# Mutations in a minibinder against a scallop peptidoglycan-recognition protein

The target is the peptidoglycan-recognition protein of Argopecten irradians.

Target sequence: MGFSLIVGGTSDRICDNIHVISRDDWGARSPTTRSGLSDPVNMFLVHHTATDTCDDVSSCSSILRGIQNYHINNKEWSDIGYSFLIGGDGQVYEGRGWGVVGAHTYNYNRRGYAVSFIGNFETTLPSTRARNAARALIQCGVDKGHINEDYTLHGHRDADRRVHPTVCPGQRLYDEISTWPHFDSNVPR

Starting binder sequence: MTNEEAEAYYEKMMEKTNKMTDEEFLAFSKKNPKLVRILEALDEQAFESERRKKILKELRELL

Predicted complex (target, then binder):
């Protein structure tokens, strides 16, 4: 919530200012099936795609189609695994969306939503626009009742067990989100 | 074992393993590598998918 927003505005106005690039707009394939997820959830997970970055709708959409193809064709998943993705252009891209079980975080696909930053953020940070979009998306999820007010925020690595070690969402991005509200390196069990 | 029983076993094991410490889960995984692989695979698949049904059959055969 930047100072440039309407002074005295409520958090509901954050949702009014979020534009989500629809599945149709980025050229998503239809999911083969969907599993419903009962809102609200108690967790929100942060990932990175570990792909190249993108800075406009055209290049971000191309990367999304590639990720979706990999998830559907190679992993035999029903759809792209994330709930939402965020490009270096600061746009939010619709993945599976709210109300749908993901394929992003082992043991937690049915307990939380996830955003993935498009890029590899081991040594670099997503753009300011991308980080602001993620925070706004999460707050919108809380305001709309998708996410509990007392939710916990985690990086993918926090939920990953030693059997499936990951550096996701990348060390530099992880250090950043560790400063965000609700961050907890300990996932609920 | 029936498919219903295998599904119940999956749900029970996901709950049980989720409550383990990291150290307990690592030890469990080393003792039960095929089971853990199957649980992970079931967790990744949408409910009622044809792929999930095939993996559920693998669980039945393991047990």
């Amino acid at each position: 919530m930047g100072f440039s927003l309407i002074v005295g505005g409520t958090s509901d106005r954050i949702c009014d200012n979020i534009h989500v690039i629809s599945r149709d707009d980025w050229g998503a394939r239809s999911p083969t099936t969907r599993s419903g997820l009962s809102d609200p959830v108690n967790m929100f997970l942060v990932h990175h795609t570990a792909t190249d970055t993108c800075d406009d709708v055209s290049s971000c959409s191309s990367i999304l189609r590639g990720i979706q193809n990999y998830h559907i064709n190679n992993k035999e998943w029903s759809d792209i695994g994330y709930s939402f993705l965020i490009g270096g252009d600061g746009q939010v891209y619709e993945g599976r969306g709210w109300g749908v079980v993901g394929a992003h975080t082992y043991n937690y696909n049915r307990r939380g939503y996830a955003v993935s930053f498009i890029g590899n953020f081991e040594t670099t940070l997503p753009s300011t626009r991308a980080r602001n979009a993620a925070r706004a998306l999460i707050q919108c999820g809380v305001d709309k009742g998708h996410i509990n007010e007392d939710y916990t925020l985690h990086g993918h690595r926090d939920a990953d067990r030693r059997v499936h070690p990951t550096v996701c969402p990348g060390q530099r991005l992880y250090d950043e989100i560790s400063t965000w509200p609700h961050f907890d390196s300990n996932v609920p069990r | 074992m029936t498919n219903e029983e295998a599904e119940a076993y999956y749900e029970k094991m996901m709950e049980k393993t989720n409550k383990m410490t990291d150290e307990e889960f690592l030890a469990f995984s080393k003792k039960n590598p095929k089971l853990v692989r199957i649980l992970e695979a079931l967790d990744e698949q949408a409910f009622e998918s044809e792929r999930r049904k095939k993996i559920l059959k693998e669980l039945r055969e393991l047990l």

All structures and binding outcomes here are computed predictions, with no affinity measurements behind them.

## Step 1: D22→S/L26→A/L39→F

The starting binder is the first template, the best design so far on which mutations are made. Its helix 2 residue D22 forms a salt bridge with target R161, while L26 (helix 2) and L39 (helix 3) graze target V163 and Y106, respectively.

Computed binding goes down sharply, and the variant cannot be placed reliably on the target. Removing an acid beside an arginine is a plausible cause, although the leucine mutations may contribute.

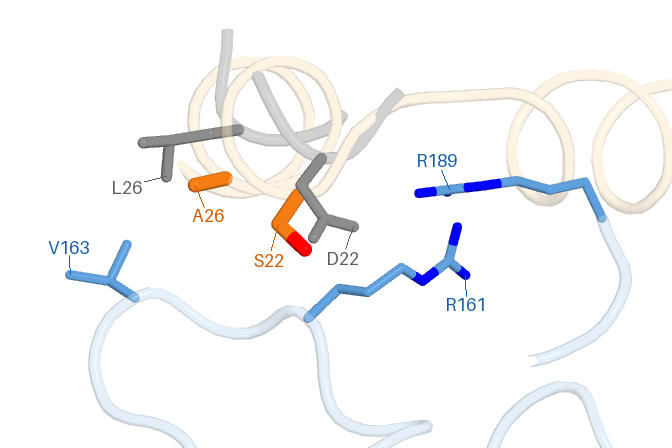
D22→S and L26→A near target R161, V163 and R189, with old side chains gray, new ones orange and target residues blue. Dashes in these pictures mark polar contacts in a single prediction; the discussion ignores those that don't recur across predictions.

## Step 2: N18→M/T21→S

In helix 1, N18 hydrogen-bonds to target N107 and Y108, rests against target N107 and R189, and makes a backbone hydrogen bond to target R161. Loop residue T21 only brushes that last arginine.

The variant is inferior by the score, and its bound position is uncertain. Methionine gives up the amide's hydrogen bonds and serine may loosen the loop, but their effects cannot be separated here.

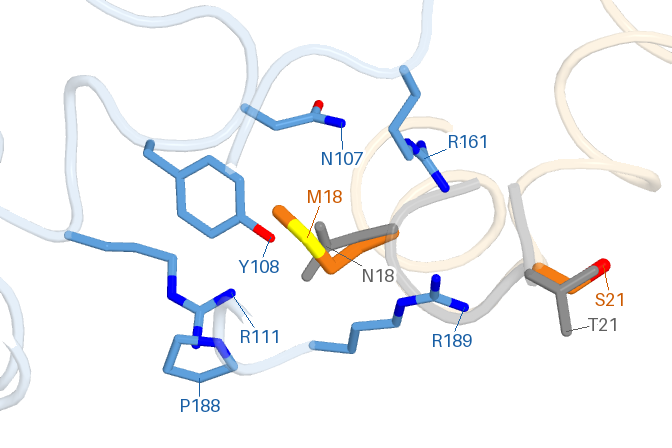
N18→M and T21→S beside target N107, Y108, R161 and R189.

## Step 3: N3→D/L26→K

N3, in helix 1, has no lasting contact with the target, and L26 lies at the edge of target V163.

Computed binding is essentially unchanged, so the template stays. Neither new residue engages the target steadily, which probably explains why both charges are tolerated.

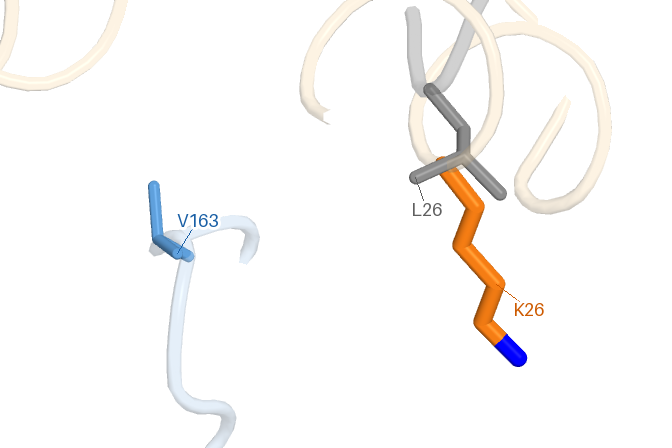
L26→K near target V163.

## Step 4: M14→Y/T21→S/F47→M

M14, in helix 1, lies against target Y106 and N107. In the loops, T21 skims target R161 and the backbone of F47 hydrogen-bonds to target S35.

The combination is predicted to diminish binding and yields no dependable complex. It shares T21→S with step 2, which casts suspicion on the serine without isolating it.

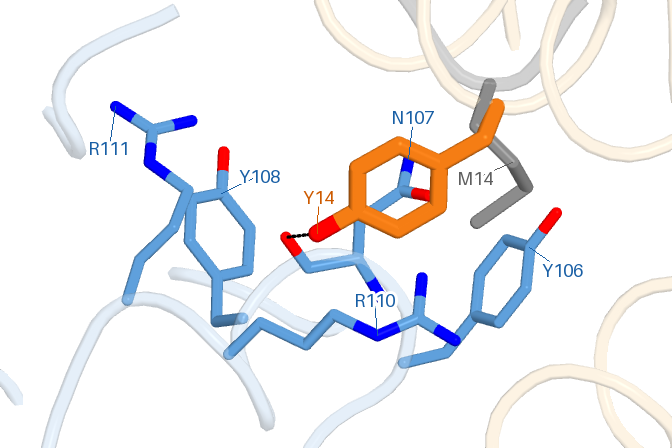
M14→Y beside target Y106, N107 and R110.

## Step 5: N18→E/E40→L/E44→D

N18 hydrogen-bonds to target N107 and Y108. In helix 3, E40 leans on target Y106, while E44 both packs against and hydrogen-bonds to target W77.

The result is far inferior by the score, with no trustworthy binding geometry. The shorter aspartate may fall short of the tryptophan, and a charge at binder position 18 may be costly to bury.

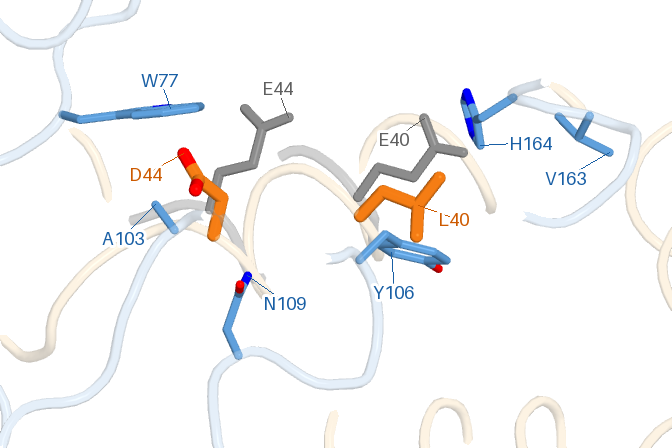
E44→D and E40→L, overlaid on the template's pose, near target W77, A103, Y106 and N109.

## Step 6: N18→Y/M20→D/L42→N

Both N18 and loop residue M20 make backbone hydrogen bonds to target R161. L42, in helix 3, scarcely reaches target R110.

Computed binding goes down steeply, and the model finds no convincing placement. Tyrosine may crowd its site, and replacing two hydrophobic residues with polar ones could weaken the binder's own fold.

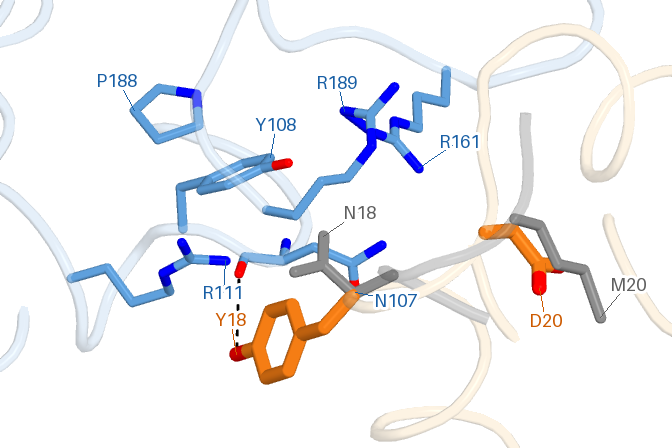
N18→Y and M20→D near target N107, Y108, R161 and R189.

## Step 7: M14→Y/N18→M/E44→N

M14 and N18, a helical turn apart, both contact target N107, while E44 engages target W77 from helix 3.

These mutations are predicted to boost binding greatly, and the variant becomes the template. Y14 lies against target N107 and hydrogen-bonds to its backbone. M18 nestles against target N107, Y108 and R189. N44 packs against target W77 and A103 and hydrogen-bonds to target N109. Elsewhere, binder E40 gains a salt bridge with target R162, and binder D22 trades its salt bridge with target R161 for packing.

M14→Y and N18→M each appeared earlier in an inferior variant, so they may need each other, the neutral amide of N44, or an intact T21. No single mutation can take the credit.

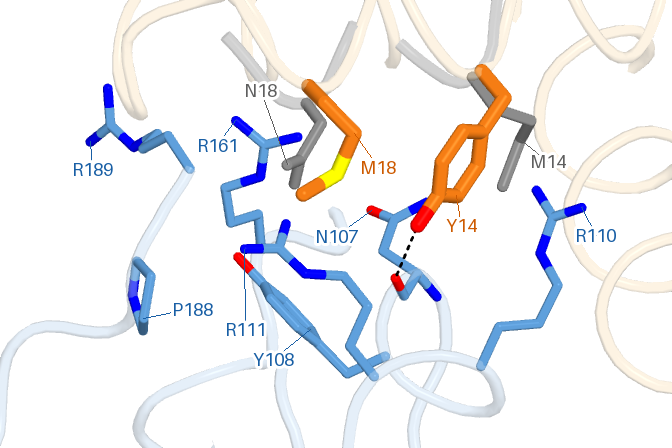
N18→M and M14→Y beside target N107, Y108, R110 and R189.

## Step 8: E11→S/N44→L/R51→N

In the new template, E11 (helix 1) and R51 (helix 4) form salt bridges with target R110 and E76, respectively. N44 hydrogen-bonds to target N109.

By the score, this variant is much inferior, and its interface is unresolved. The likely cost is in polar pairing, since two charges disappear and a leucine side chain cannot hydrogen-bond.

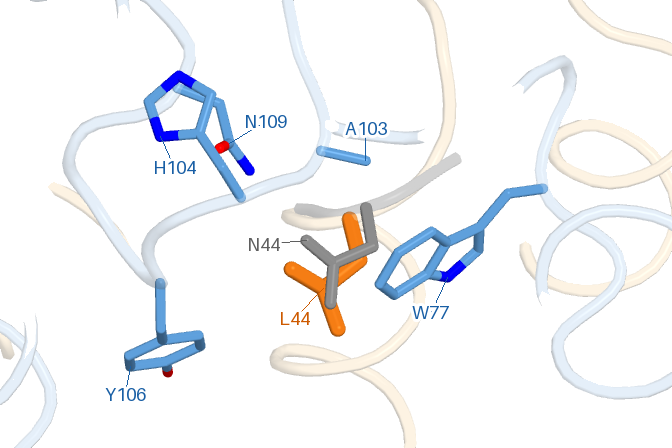
N44→L among target W77, A103 and N109.

## Step 9: L39→V/E40→Q/D43→H

All three helix 3 residues meet target Y106, L39 only faintly. E40 also pairs with target R162, and D43 hydrogen-bonds to target N109 and the backbone of target N107.

Computed binding goes down markedly, leaving no reliable complex to inspect. Glutamine cannot keep the salt bridge, and histidine may fit poorly into the compact aspartate's hydrogen-bond network.

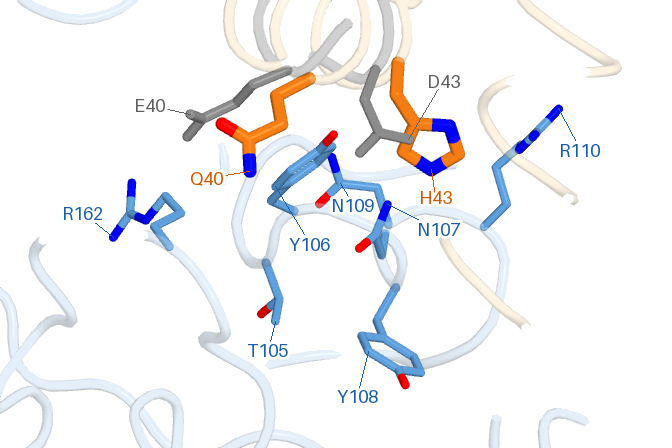
D43→H and E40→Q, overlaid on the template's pose, near target Y106, N107, N109 and R162.

## Step 10: L39→F/F47→M

L39 makes glancing contact with target Y106, and F47 holds target S35 through a backbone hydrogen bond.

The pair is superior by the score and is carried forward in the template. F39 still only grazes target Y106, and M47 keeps the same backbone bond, so the contacts do not explain the gain. Both mutations were present in earlier inferior variants, showing how little a combined result says about each member.

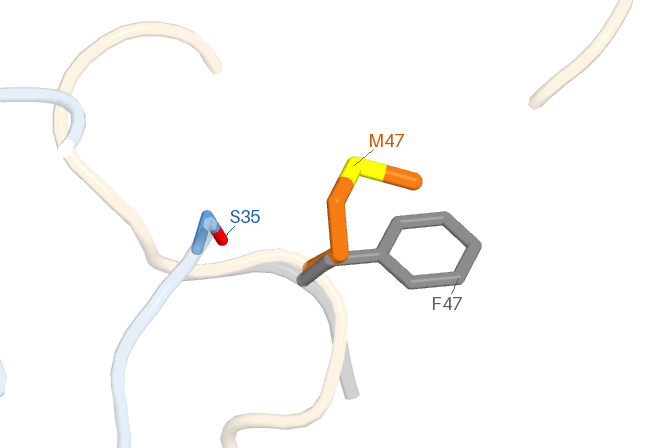
F47→M beside target S35.

## Step 11: Y14→M/N44→E/R51→K

Y14 hydrogen-bonds to the backbone of target N107, N44 contacts target W77, A103 and N109, and R51 pairs with target E76. The first two mutations restore starting residues.

The set is predicted to diminish binding severely. M14 rests on target Y106 and N107 without the hydrogen bond, and E44 retains only packing against target W77. Binder E40 loses its salt bridge with target R162, although binder D22 and D43 regain theirs with target R161 and R110. Because K51 preserves the arginine's contacts, the two reversions are the likelier cause.

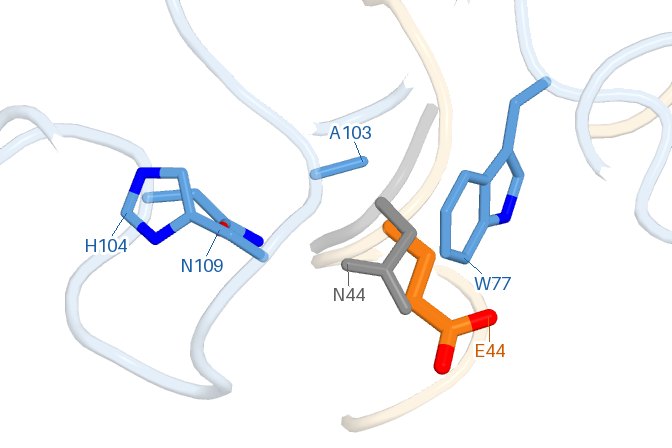
N44→E among target W77, A103, H104 and N109.

## Step 12: M20→Y/E40→F/S49→Y

The M20 backbone bonds to target R161, E40 contacts target Y106 and R162, and loop residue S49 lightly touches target T33.

Computed binding goes down heavily, with no well-defined bound arrangement. Phenylalanine removes the charge that paired with target R162, and three new aromatic rings may be hard to accommodate.

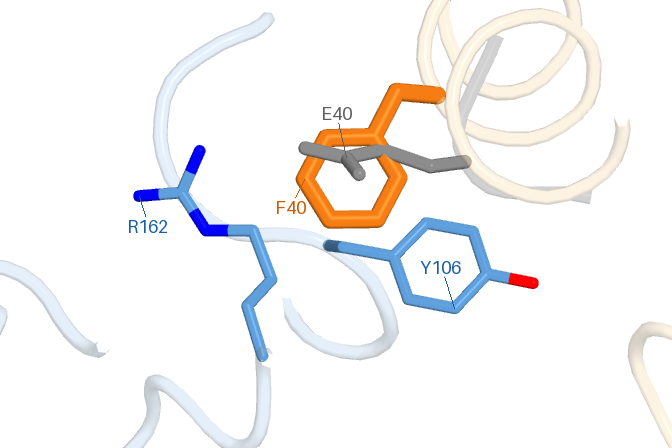
E40→F near target Y106 and R162.

## Step 13: M18→D/N44→E

M18 sits against target N107, Y108 and R189, while N44 lies among target W77, A103 and N109.

This variant is far inferior by the score and cannot be positioned with confidence. As in steps 5 and 11, introducing an acid at one or both positions accompanies a loss, suggesting that these packed sites prefer neutral side chains.

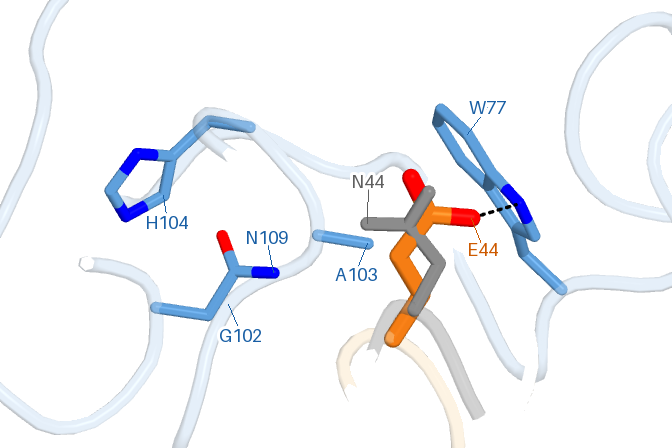
N44→E near target W77, G102, A103 and N109.

## Step 14: T17→Y/M18→H/E40→Y

T17, in helix 1, makes a backbone hydrogen bond to target R161. Its neighbor M18 contacts target N107, Y108 and R189, and E40 pairs with target R162.

The mutations are predicted to diminish binding strongly, and no credible complex emerges. Rigid rings may fit worse than threonine and flexible methionine, and the acid at position 40 is again removed.

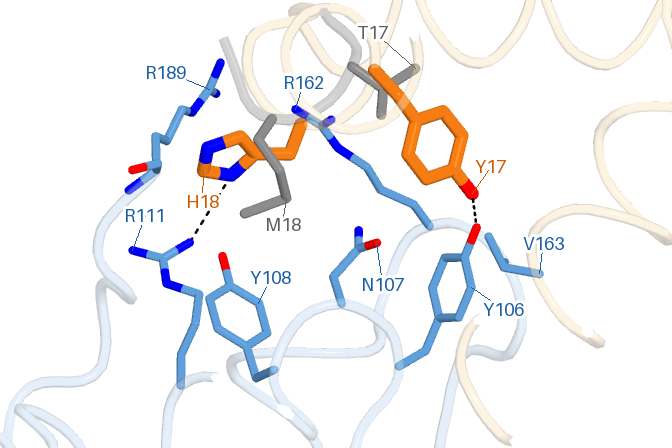
M18→H and T17→Y near target N107, Y108, R162 and R189.

## Step 15: D22→E/A46→I/S49→T

In this template, D22 lies against target R161 and forms a salt bridge with target R189. Loop residue A46 skirts target T33, S35 and S78, and S49 just reaches target T33.

Computed binding goes down a long way, and the new contacts are uncertain. Charge is conserved but every side chain grows, so crowding is a reasonable guess.

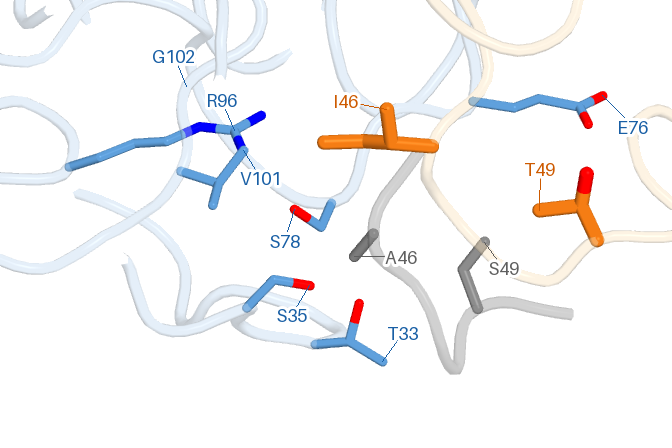
A46→I and S49→T near target T33, S35 and S78.

## Step 16: T17→L/Q45→V

The T17 backbone bonds to target R161, and loop residue Q45 hydrogen-bonds to the backbone of target E76.

The pair is greatly inferior by the score, with no reliable placement. Valine cannot replace glutamine's side-chain hydrogen bond, which may account for the loss, though leucine could also disturb helix 1.

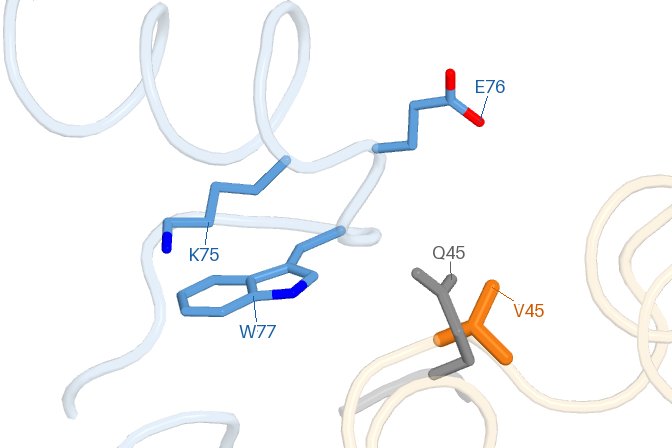
Q45→V beside target K75, E76 and W77.

## Final design: M14→Y/N18→M/L39→F/E44→N/F47→M

The best design is the step 10 template, which includes the step 7 mutations. It is far superior to the start by the score, and its interface is modelled with confidence.

Final binder sequence: MTNEEAEAYYEKMYEKTMKMTDEEFLAFSKKNPKLVRIFEALDNQAMESERRKKILKELRELL

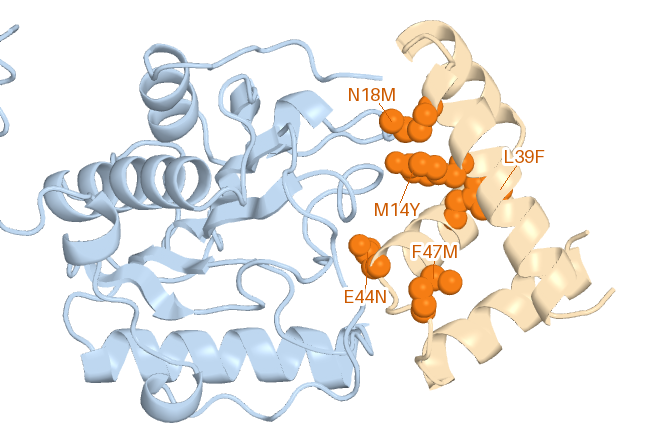
The final complex, with the target pale blue, the binder pale orange and the mutated side chains as orange spheres.

## What the target wants from a binder

The predictions favor a binder that grips the target loop from Y106 to N109 with two helices. Helix 1 offers a hydrogen-bonding aromatic at position 14 and a flexible, nonpolar side chain at 18. Helix 3 offers an acid at 40 for target R162, a compact aspartate at 43, and a small neutral amide at 44 for target W77, A103 and N109.

Around this center, the favored design holds target R161 with the backbones of T17 and M20 and with packing from D22 and F25. Binder D22 also pairs with target R189, while a hydrogen-bond donor at 45 and a positive side chain at 51 engage target E76.

Binder positions 3 and 26 appear to tolerate charge. The predictions disfavor acids or rings at 18, acids or leucine at 44, loss of the acid at 40, serine at 21, and added bulk at 17, 46 and 49. Each of these cautions is an inference from mutations made in combination.